# Minibinder design against a bacterial molybdopterin synthase sulfur carrier subunit

Target, the molybdopterin synthase sulfur carrier subunit: MKIELLLFASLKEKVGKSQVVVETNEHCTVQSLLDALFIQHPATNPFAKSIVVSVNREFADRGQVIQANDEVAIFPPVSGG

Starting binder: NDQKERAEKFIDKLLDLIENAVDNPDVDVEDVIDMFEYMIKILIQDGIKNKKLIKKFKKVIKRFRKRFEKRLNDKQKKRLDFFLKMLDKAQ

Computed backbone of the complex, before any changes:
Amino acid sequence: MKIELLLFASLKEKVGKSQVVVETNEHCTVQSLLDALFIQHPATNPFAKSIVVSVNREFADRGQVIQANDEVAIFPPVSGG
Amino acid sequence: NDQKERAEKFIDKLLDLIENAVDNPDVDVEDVIDMFEYMIKILIQDGIKNKKLIKKFKKVIKRFRKRFEKRLNDKQKKRLDFFLKMLDKAQ
């Protein structure tokens, strides 16, 4: 399954693109998507614990299941977390 | 209109997130500017005309610009001013 991620600023700089396609298993959660991103783009690893994720314009927890056509956006921590 | 209400709620939450971040000196100002741009695109795409939300959005941009003025270059300041102009037109 391929998920397209919207990236912002510092993540965008590390990846070199404003959007990235991440390949995952069919039973994809937010956490498994982030794990796949970090494997494909190791430079994003320093943000691993502090990334905030939205799914379909709602903030998502890491256990939330993602569907193939969901809009997923990844924000670096703005609150200093 | 459920889509519009959902988008308004999301923008409101992002604005709260940014307001909490302005007390953190380690925040990446380009990250925040990109978040403002993302929210502007949503607002335009969904045709949001909520005056209370737009007023709050403008206030958050102005606070951010003032708080981080010394860390913003001319290009970044122009982007923030452009966002304020777009919000004025959206009303």

All structures and outcomes here come from computation, and none has been measured experimentally.

## 1. D31L

In silico, D31L should raise affinity for the target. Asp31, in the binder's second helix, lies against target Ala9 and Pro76 and hydrogen-bonds to Ser10. Leucine gives up that bonding but keeps both nonpolar neighbours and adds Val78, so this patch apparently prefers hydrocarbon to a carboxylate.

Binder Asp28 also gains a backbone hydrogen bond with target Val78, and binder Tyr38 reaches target Leu6 and Ala73, while binder Phe10 loses target Phe75. This variant becomes the incumbent.

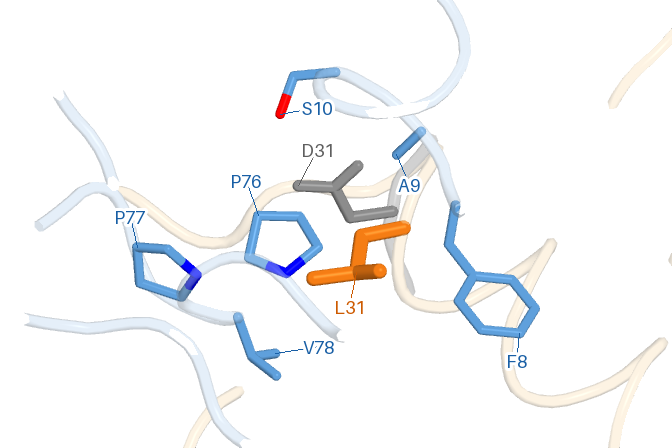
D31L, with the old side chain in gray, the new one in orange, and target residues including Ala9, Ser10, Pro76 and Val78 in blue. Here and below, any dashes link polar atoms that lie close in one sampled model; the discussion ignores those that don't recur across predictions.

## 2. R6K/F10M/D28L/I42W

If the binder takes on R6K/F10M/D28L/I42W, its engagement with the target will likely be severely impaired. No reliable complex emerges. In the incumbent, first-helix Arg6 pairs with target Glu58, and Phe10 covers target Ser54, Arg57 and Phe59. The binder's loop residue Asp28 bonds to the target backbone, and its Ile42 meets target Arg57. Losing the ring at 10 or adding bulk at 42 could be responsible, but the four effects cannot be separated.

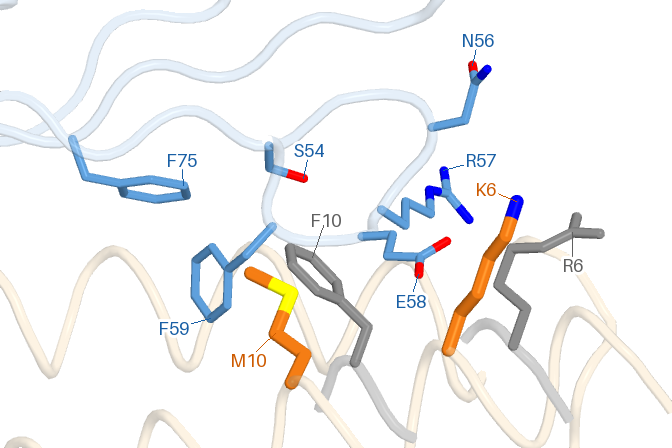
F10M and R6K beside target Ser54, Arg57, Glu58 and Phe59.

## 3. R6V/A21F/N24H/D26Y

What R6V/A21F/N24H/D26Y is predicted to do to binding is weaken it. Valine still touches target Glu58 but cannot form arginine's salt bridge. Binder Phe21 and His24 keep their predecessors' partners, target Val78 and Ser79, while Tyr26 retains the backbone bond to target Gly80 and adds Gly81. Binder Leu17 and Met35 both lose target Val78, perhaps because the larger residue at 21 disturbs the fit around it. The incumbent stands.

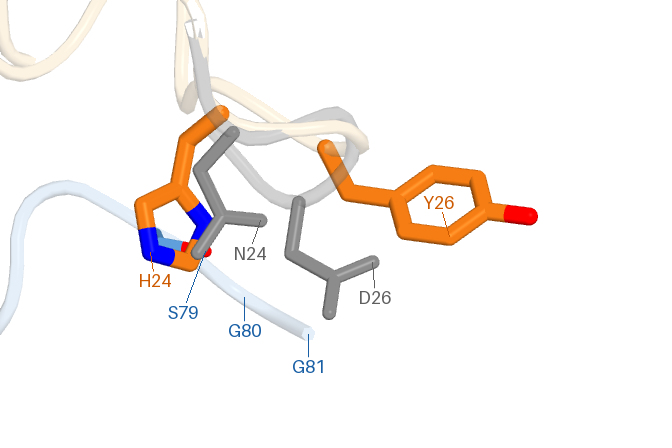
D26Y and N24H near target Ser79, Gly80 and Gly81.

## 4. K13Q/V27I

With K13Q/V27I on the binder, predicted binding is up on the incumbent. Val27, in the loop after the first helix, only grazes target Val78 and Ser79, whereas isoleucine, one carbon larger, settles against Val78. Binder Gln13 rests on target Phe59 as lysine did, without the charge. Better nonpolar packing at 27 is the visible difference, though either substitution may contribute. Both carry forward.

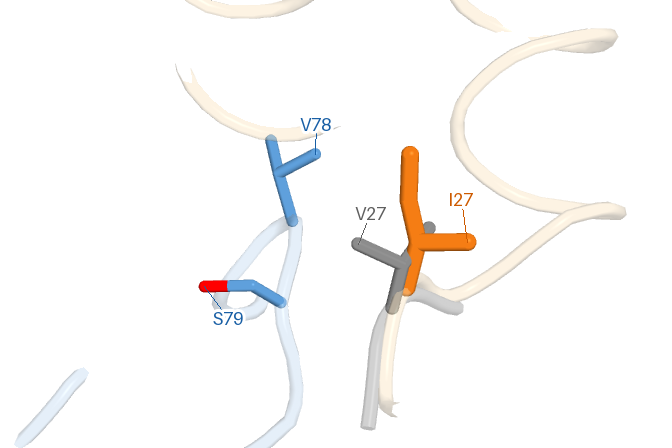
V27I next to target Val78 and Ser79.

## 5. N24D

For the N24D variant, the interface is expected to bind about as before. Binder loop residue Asn24 touches target Ser79, and aspartate adds a hydrogen bond to it. At the edge of the interface, such a bond probably does little more than replace one to water. The incumbent keeps Asn24.

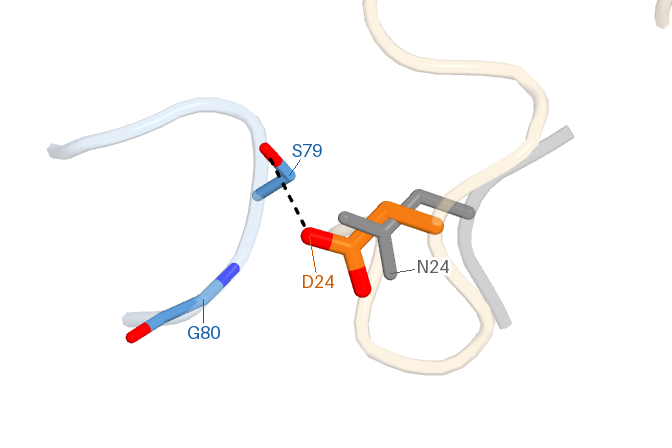
N24D beside target Ser79 and Gly80.

## 6. F10V/I27L/L31H

As far as binding the target goes, F10V/I27L/L31H is predicted to be highly detrimental, and the binder cannot be placed with any certainty. Valine is much smaller than the ring that spans target Ser54, Arg57 and Phe59. Histidine returns polarity to the site facing target Ala9, Pro76 and Val78. Both are likelier culprits than exchanging isoleucine for its isomer against Val78, though none is tested alone.

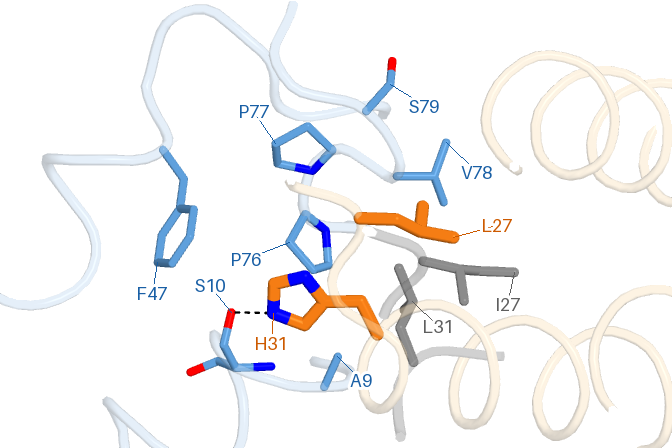
L31H and I27L with target Ala9, Pro76 and Val78.

## 7. I27Y/M35R

In silico, I27Y/M35R should sharply lower affinity, and no dependable binding mode is found. The incumbent's Ile27 touches target Val78, and its second-helix Met35 lies against target Phe75 and Val78. Arginine would bring a charge into that hydrophobic patch, and tyrosine may be too large for the loop site. Either could spoil the fit.

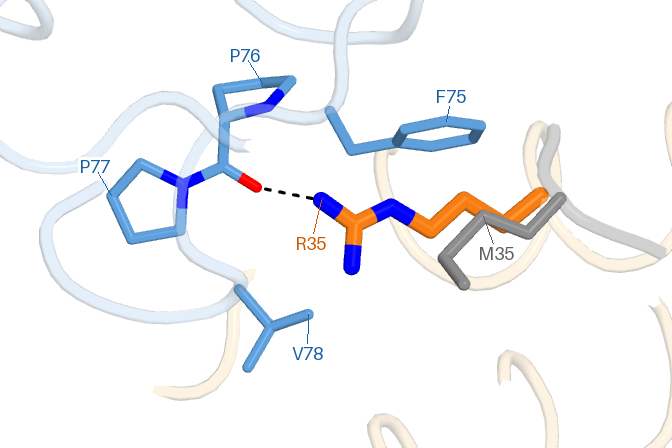
M35R facing target Phe75, Pro76, Pro77 and Val78.

## 8. R6T/D26Y

If the binder takes on R6T/D26Y, its engagement will likely be impaired. Thr6 still touches target Glu58, and Tyr26 keeps the backbone bond to target Gly80, so the contacts do not explain the decline. Like variant 3, this one both removes a positive charge near Glu58 and puts tyrosine at 26, leaving either under suspicion. Neither is kept.

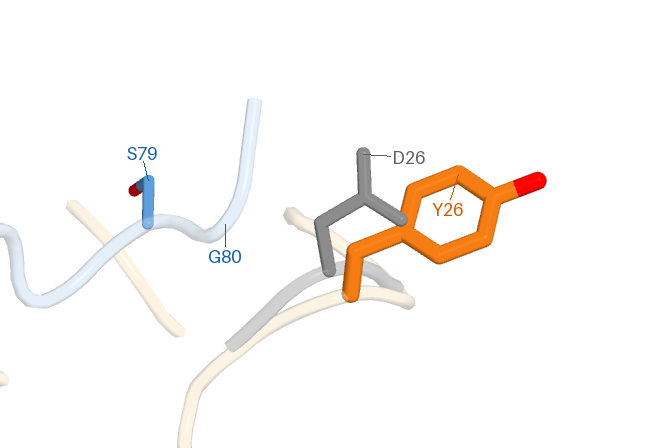
D26Y alongside target Ser79 and Gly80.

## 9. L17I/A21N/D26E/L80I

The expected effect of L17I/A21N/D26E/L80I on binding is to strengthen it. In the binder's first helix, Leu17 touches target Val78, while isoleucine bridges Val78 and Phe59. Asn21 keeps alanine's contact with Val78 and adds a hydrogen bond to target Ser79. Binder Glu26 preserves the backbone bond to target Gly80, and position 80 in the binder's fourth helix has no lasting target contact before or after. The additions at 17 and 21 are plausible causes, neither isolated. All four substitutions enter the incumbent.

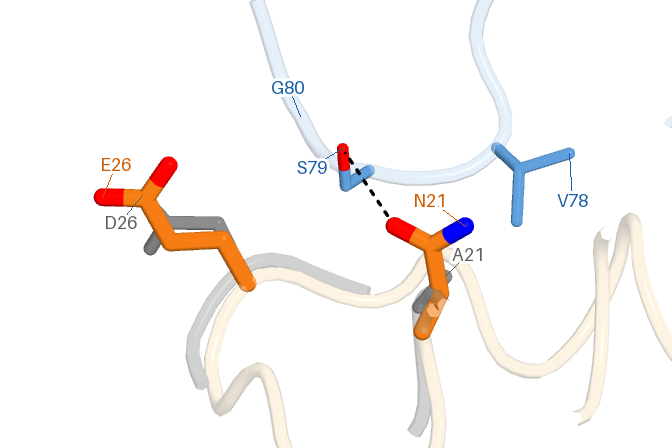
D26E and A21N near target Val78, Ser79 and Gly80.

## 10. F10L/E26Y/M35G/I42L

With F10L/E26Y/M35G/I42L on the binder, predicted binding is far below the incumbent's, and the docking becomes unreliable. Glycine removes the side chain covering target Phe75 and Val78 and may loosen the second helix. Leucine replaces the ring at 10, which in this incumbent reaches Phe75 as well as its usual partners. The positions facing target Gly80 and Arg57 change too, so the blame is uncertain.

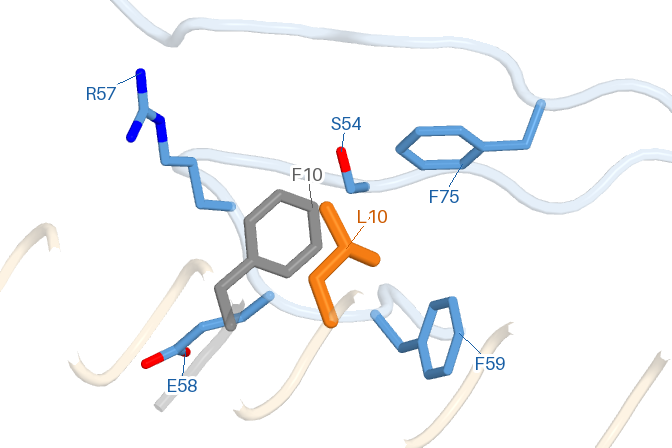
F10L among target Ser54, Arg57, Glu58, Phe59 and Phe75.

## 11. F10Y/E26Q/L31M

For the F10Y/E26Q/L31M variant, the modelled interface binds worse. Binder Tyr10 hydrogen-bonds to target Ser54 but loses Phe75, and Gln26 keeps the backbone bond to target Gly80. Binder Met31 extends beyond leucine's partners to target Phe8 and Phe75, which binder Leu14 now also touches.

Against these gains, binder Glu30, Met35 and Tyr38 lose target Ala9, Phe75 and Leu6, respectively. The new side chains may be displacing their neighbours more than adding to them. The incumbent stays.

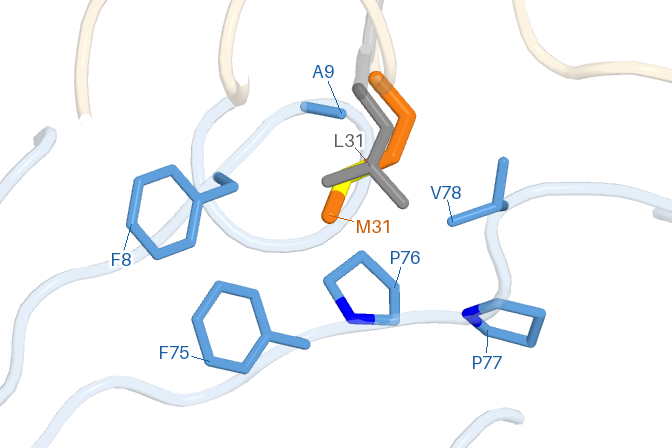
L31M with target Phe8, Ala9, Phe75, Pro76 and Val78.

## 12. F10W/E30L

As far as predicted binding goes, F10W/E30L is roughly neutral. Binder Trp10 keeps target Ser54, Arg57 and Phe59 and trades Phe75 for Glu58. Early in the second helix, Leu30 retains glutamate's contact with target Ala9 and adds Glu13. Binder Leu31 gains target Phe8, but binder Arg6, Leu14 and Tyr38 lose target Glu58, Phe59 and Leu6, respectively. Gains and losses seem to cancel, and the pair is not adopted.

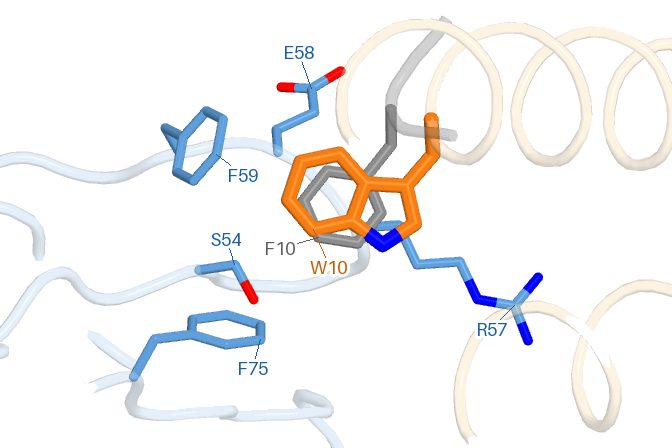
F10W against target Ser54, Arg57, Glu58, Phe59 and Phe75.

## 13. N24H/E26D/D28E/Y38R

In silico, N24H/E26D/D28E/Y38R should greatly lower affinity, with no trustworthy complex to inspect. Binder Tyr38 lies across target Leu6, Phe8, Ala73 and Phe75 and hydrogen-bonds to Glu71. Arginine might pair with that glutamate but is a poor substitute for a ring on so nonpolar a surface. It is the leading suspect, since Asn24 only brushes target Ser79 and positions 26 and 28 bond through their backbones, but the loop substitutions cannot be cleared.

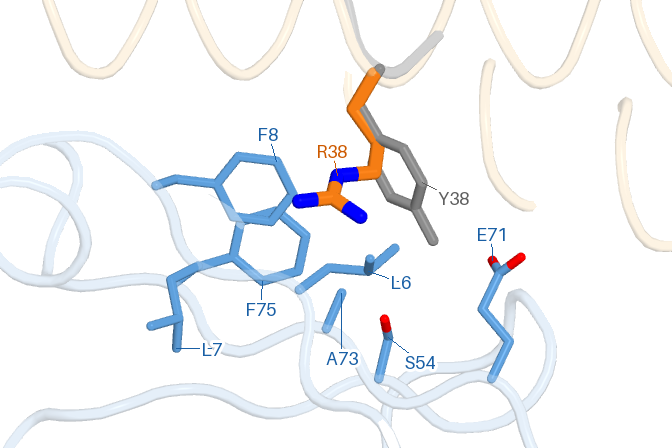
Y38R, with the variant laid onto the earlier design's pose, near target Leu6, Phe8, Glu71, Ala73 and Phe75.

## 14. N1S/I27L/E30M

If the binder takes on N1S/I27L/E30M, its engagement will likely be enhanced. Binder Met30 keeps target Ala9 and reaches Glu13, plausibly helped by removing a negative charge near that glutamate. Leu30 made the same contacts without a net gain, though in different company. Binder Leu27 stays on target Val78, and position 1 has no stable target contact as either residue.

Binder Asn21 loses target Val78 and its bond to Ser79, and binder Met35 loses Val78, so these interactions appear dispensable. The three substitutions carry forward together.

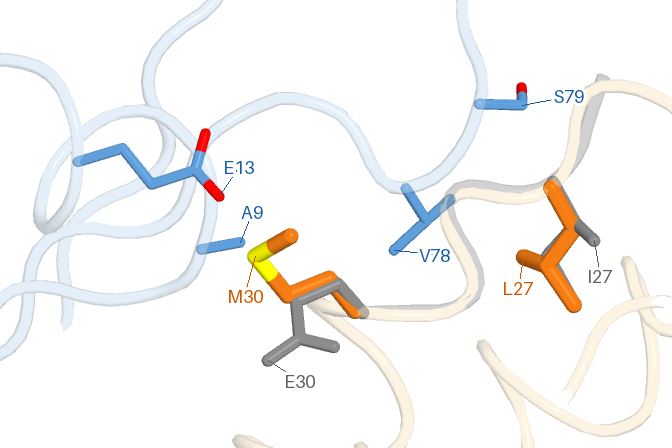
E30M and I27L with target Ala9, Glu13, Val78 and Ser79.

## 15. I17L/D34L/I42T

What I17L/D34L/I42T is predicted to do to binding is weaken it drastically, leaving the binder's position unresolved. Second-helix Asp34 touches target Phe8, accepts a hydrogen bond from the Ala9 backbone and forms a salt bridge with Lys12. Leucine can make neither polar interaction, which may be the main loss. Binder Leu17 was tolerated in earlier incumbents, but threonine also reduces the nonpolar surface that position 42 offers target Arg57.

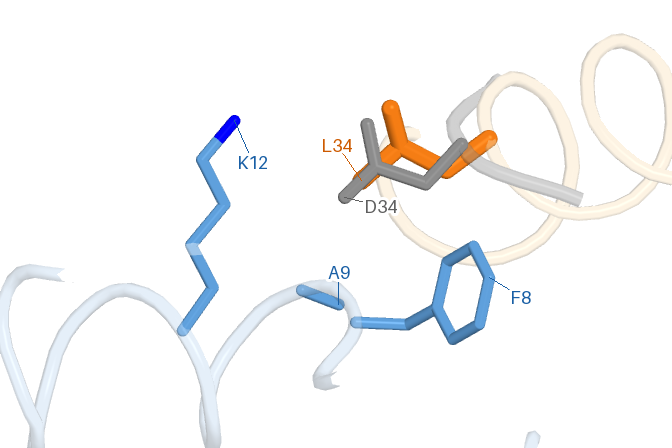
D34L beside target Phe8, Ala9 and Lys12.

## 16. R6D/D28V/M35L/I42E

With R6D/D28V/M35L/I42E on the binder, predicted binding is far down on the incumbent, and the binder docks differently. Position 6 leaves target Glu58 for a salt bridge with Lys12. Position 28 exchanges its backbone bond to target Val78 for contact with Phe59, while Leu35 still meets target Phe75. Position 42 leaves target Arg57 and sits near the like-charged Glu13. Repulsion between binder Asp6 and target Glu58 could disfavor the original arrangement, although any of the four may contribute.

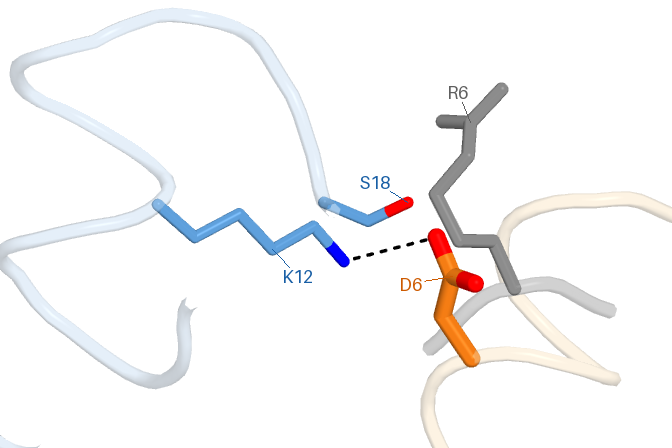
R6D, with the old binder laid onto the new pose, near target Lys12 and Ser18.

## What this target wants from a binder

The best design is variant 14, with a confidently modelled interface and predicted binding far better than the starting binder's. It carries N1S/K13Q/L17I/A21N/D26E/V27L/E30M/D31L/L80I.

Final binder: SDQKERAEKFIDQLLDIIENNVDNPELDVMLVIDMFEYMIKILIQDGIKNKKLIKKFKKVIKRFRKRFEKRLNDKQKKRIDFFLKMLDKAQ

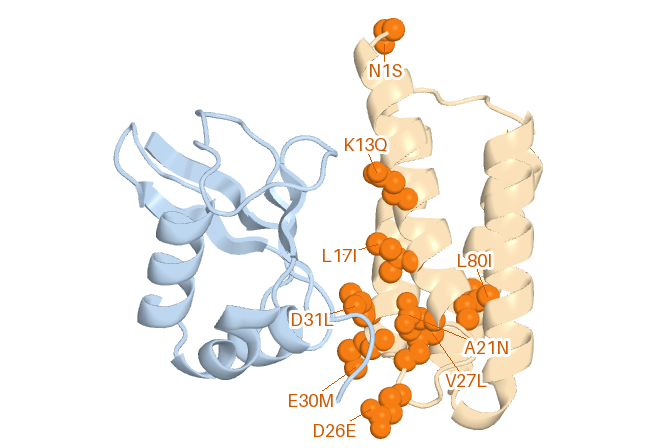
The final complex, with the target in pale blue, the binder in pale orange and side chains that differ from the start as orange spheres.

The predictions favor nonpolar coverage of target Ala9, Phe59, Phe75, Pro76 and Val78. Leucine at binder position 31 has the clearest support, being the only gain from a single substitution. Around it, the favored binder has isoleucine at 17, leucine or isoleucine at 27, and methionine at 30 and 35. Its Phe10, Gln13 and Leu14 cover target Phe59, and its Tyr38 spans the surface around target Phe8 while bonding to Glu71.

The favored polar anchors are binder Asp34, which engages target Lys12 and the Ala9 backbone, and binder Gln45 and Asp46, which join Ile42 around target Arg57. Binder Arg6 stays near target Glu58, and the backbone at binder positions 26 and 28 bonds to the target's tail.

On the evidence of combined substitutions, the predictions argue against nonaromatic residues at 10, tyrosine at 26, histidine at 31, leucine at 34, arginine or glycine at 35, arginine at 38, and replacing Arg6 or Ile42. They favor a snug hydrophobic fit with the polar anchors intact, and show little reward for an extra hydrogen bond at position 24 on the rim.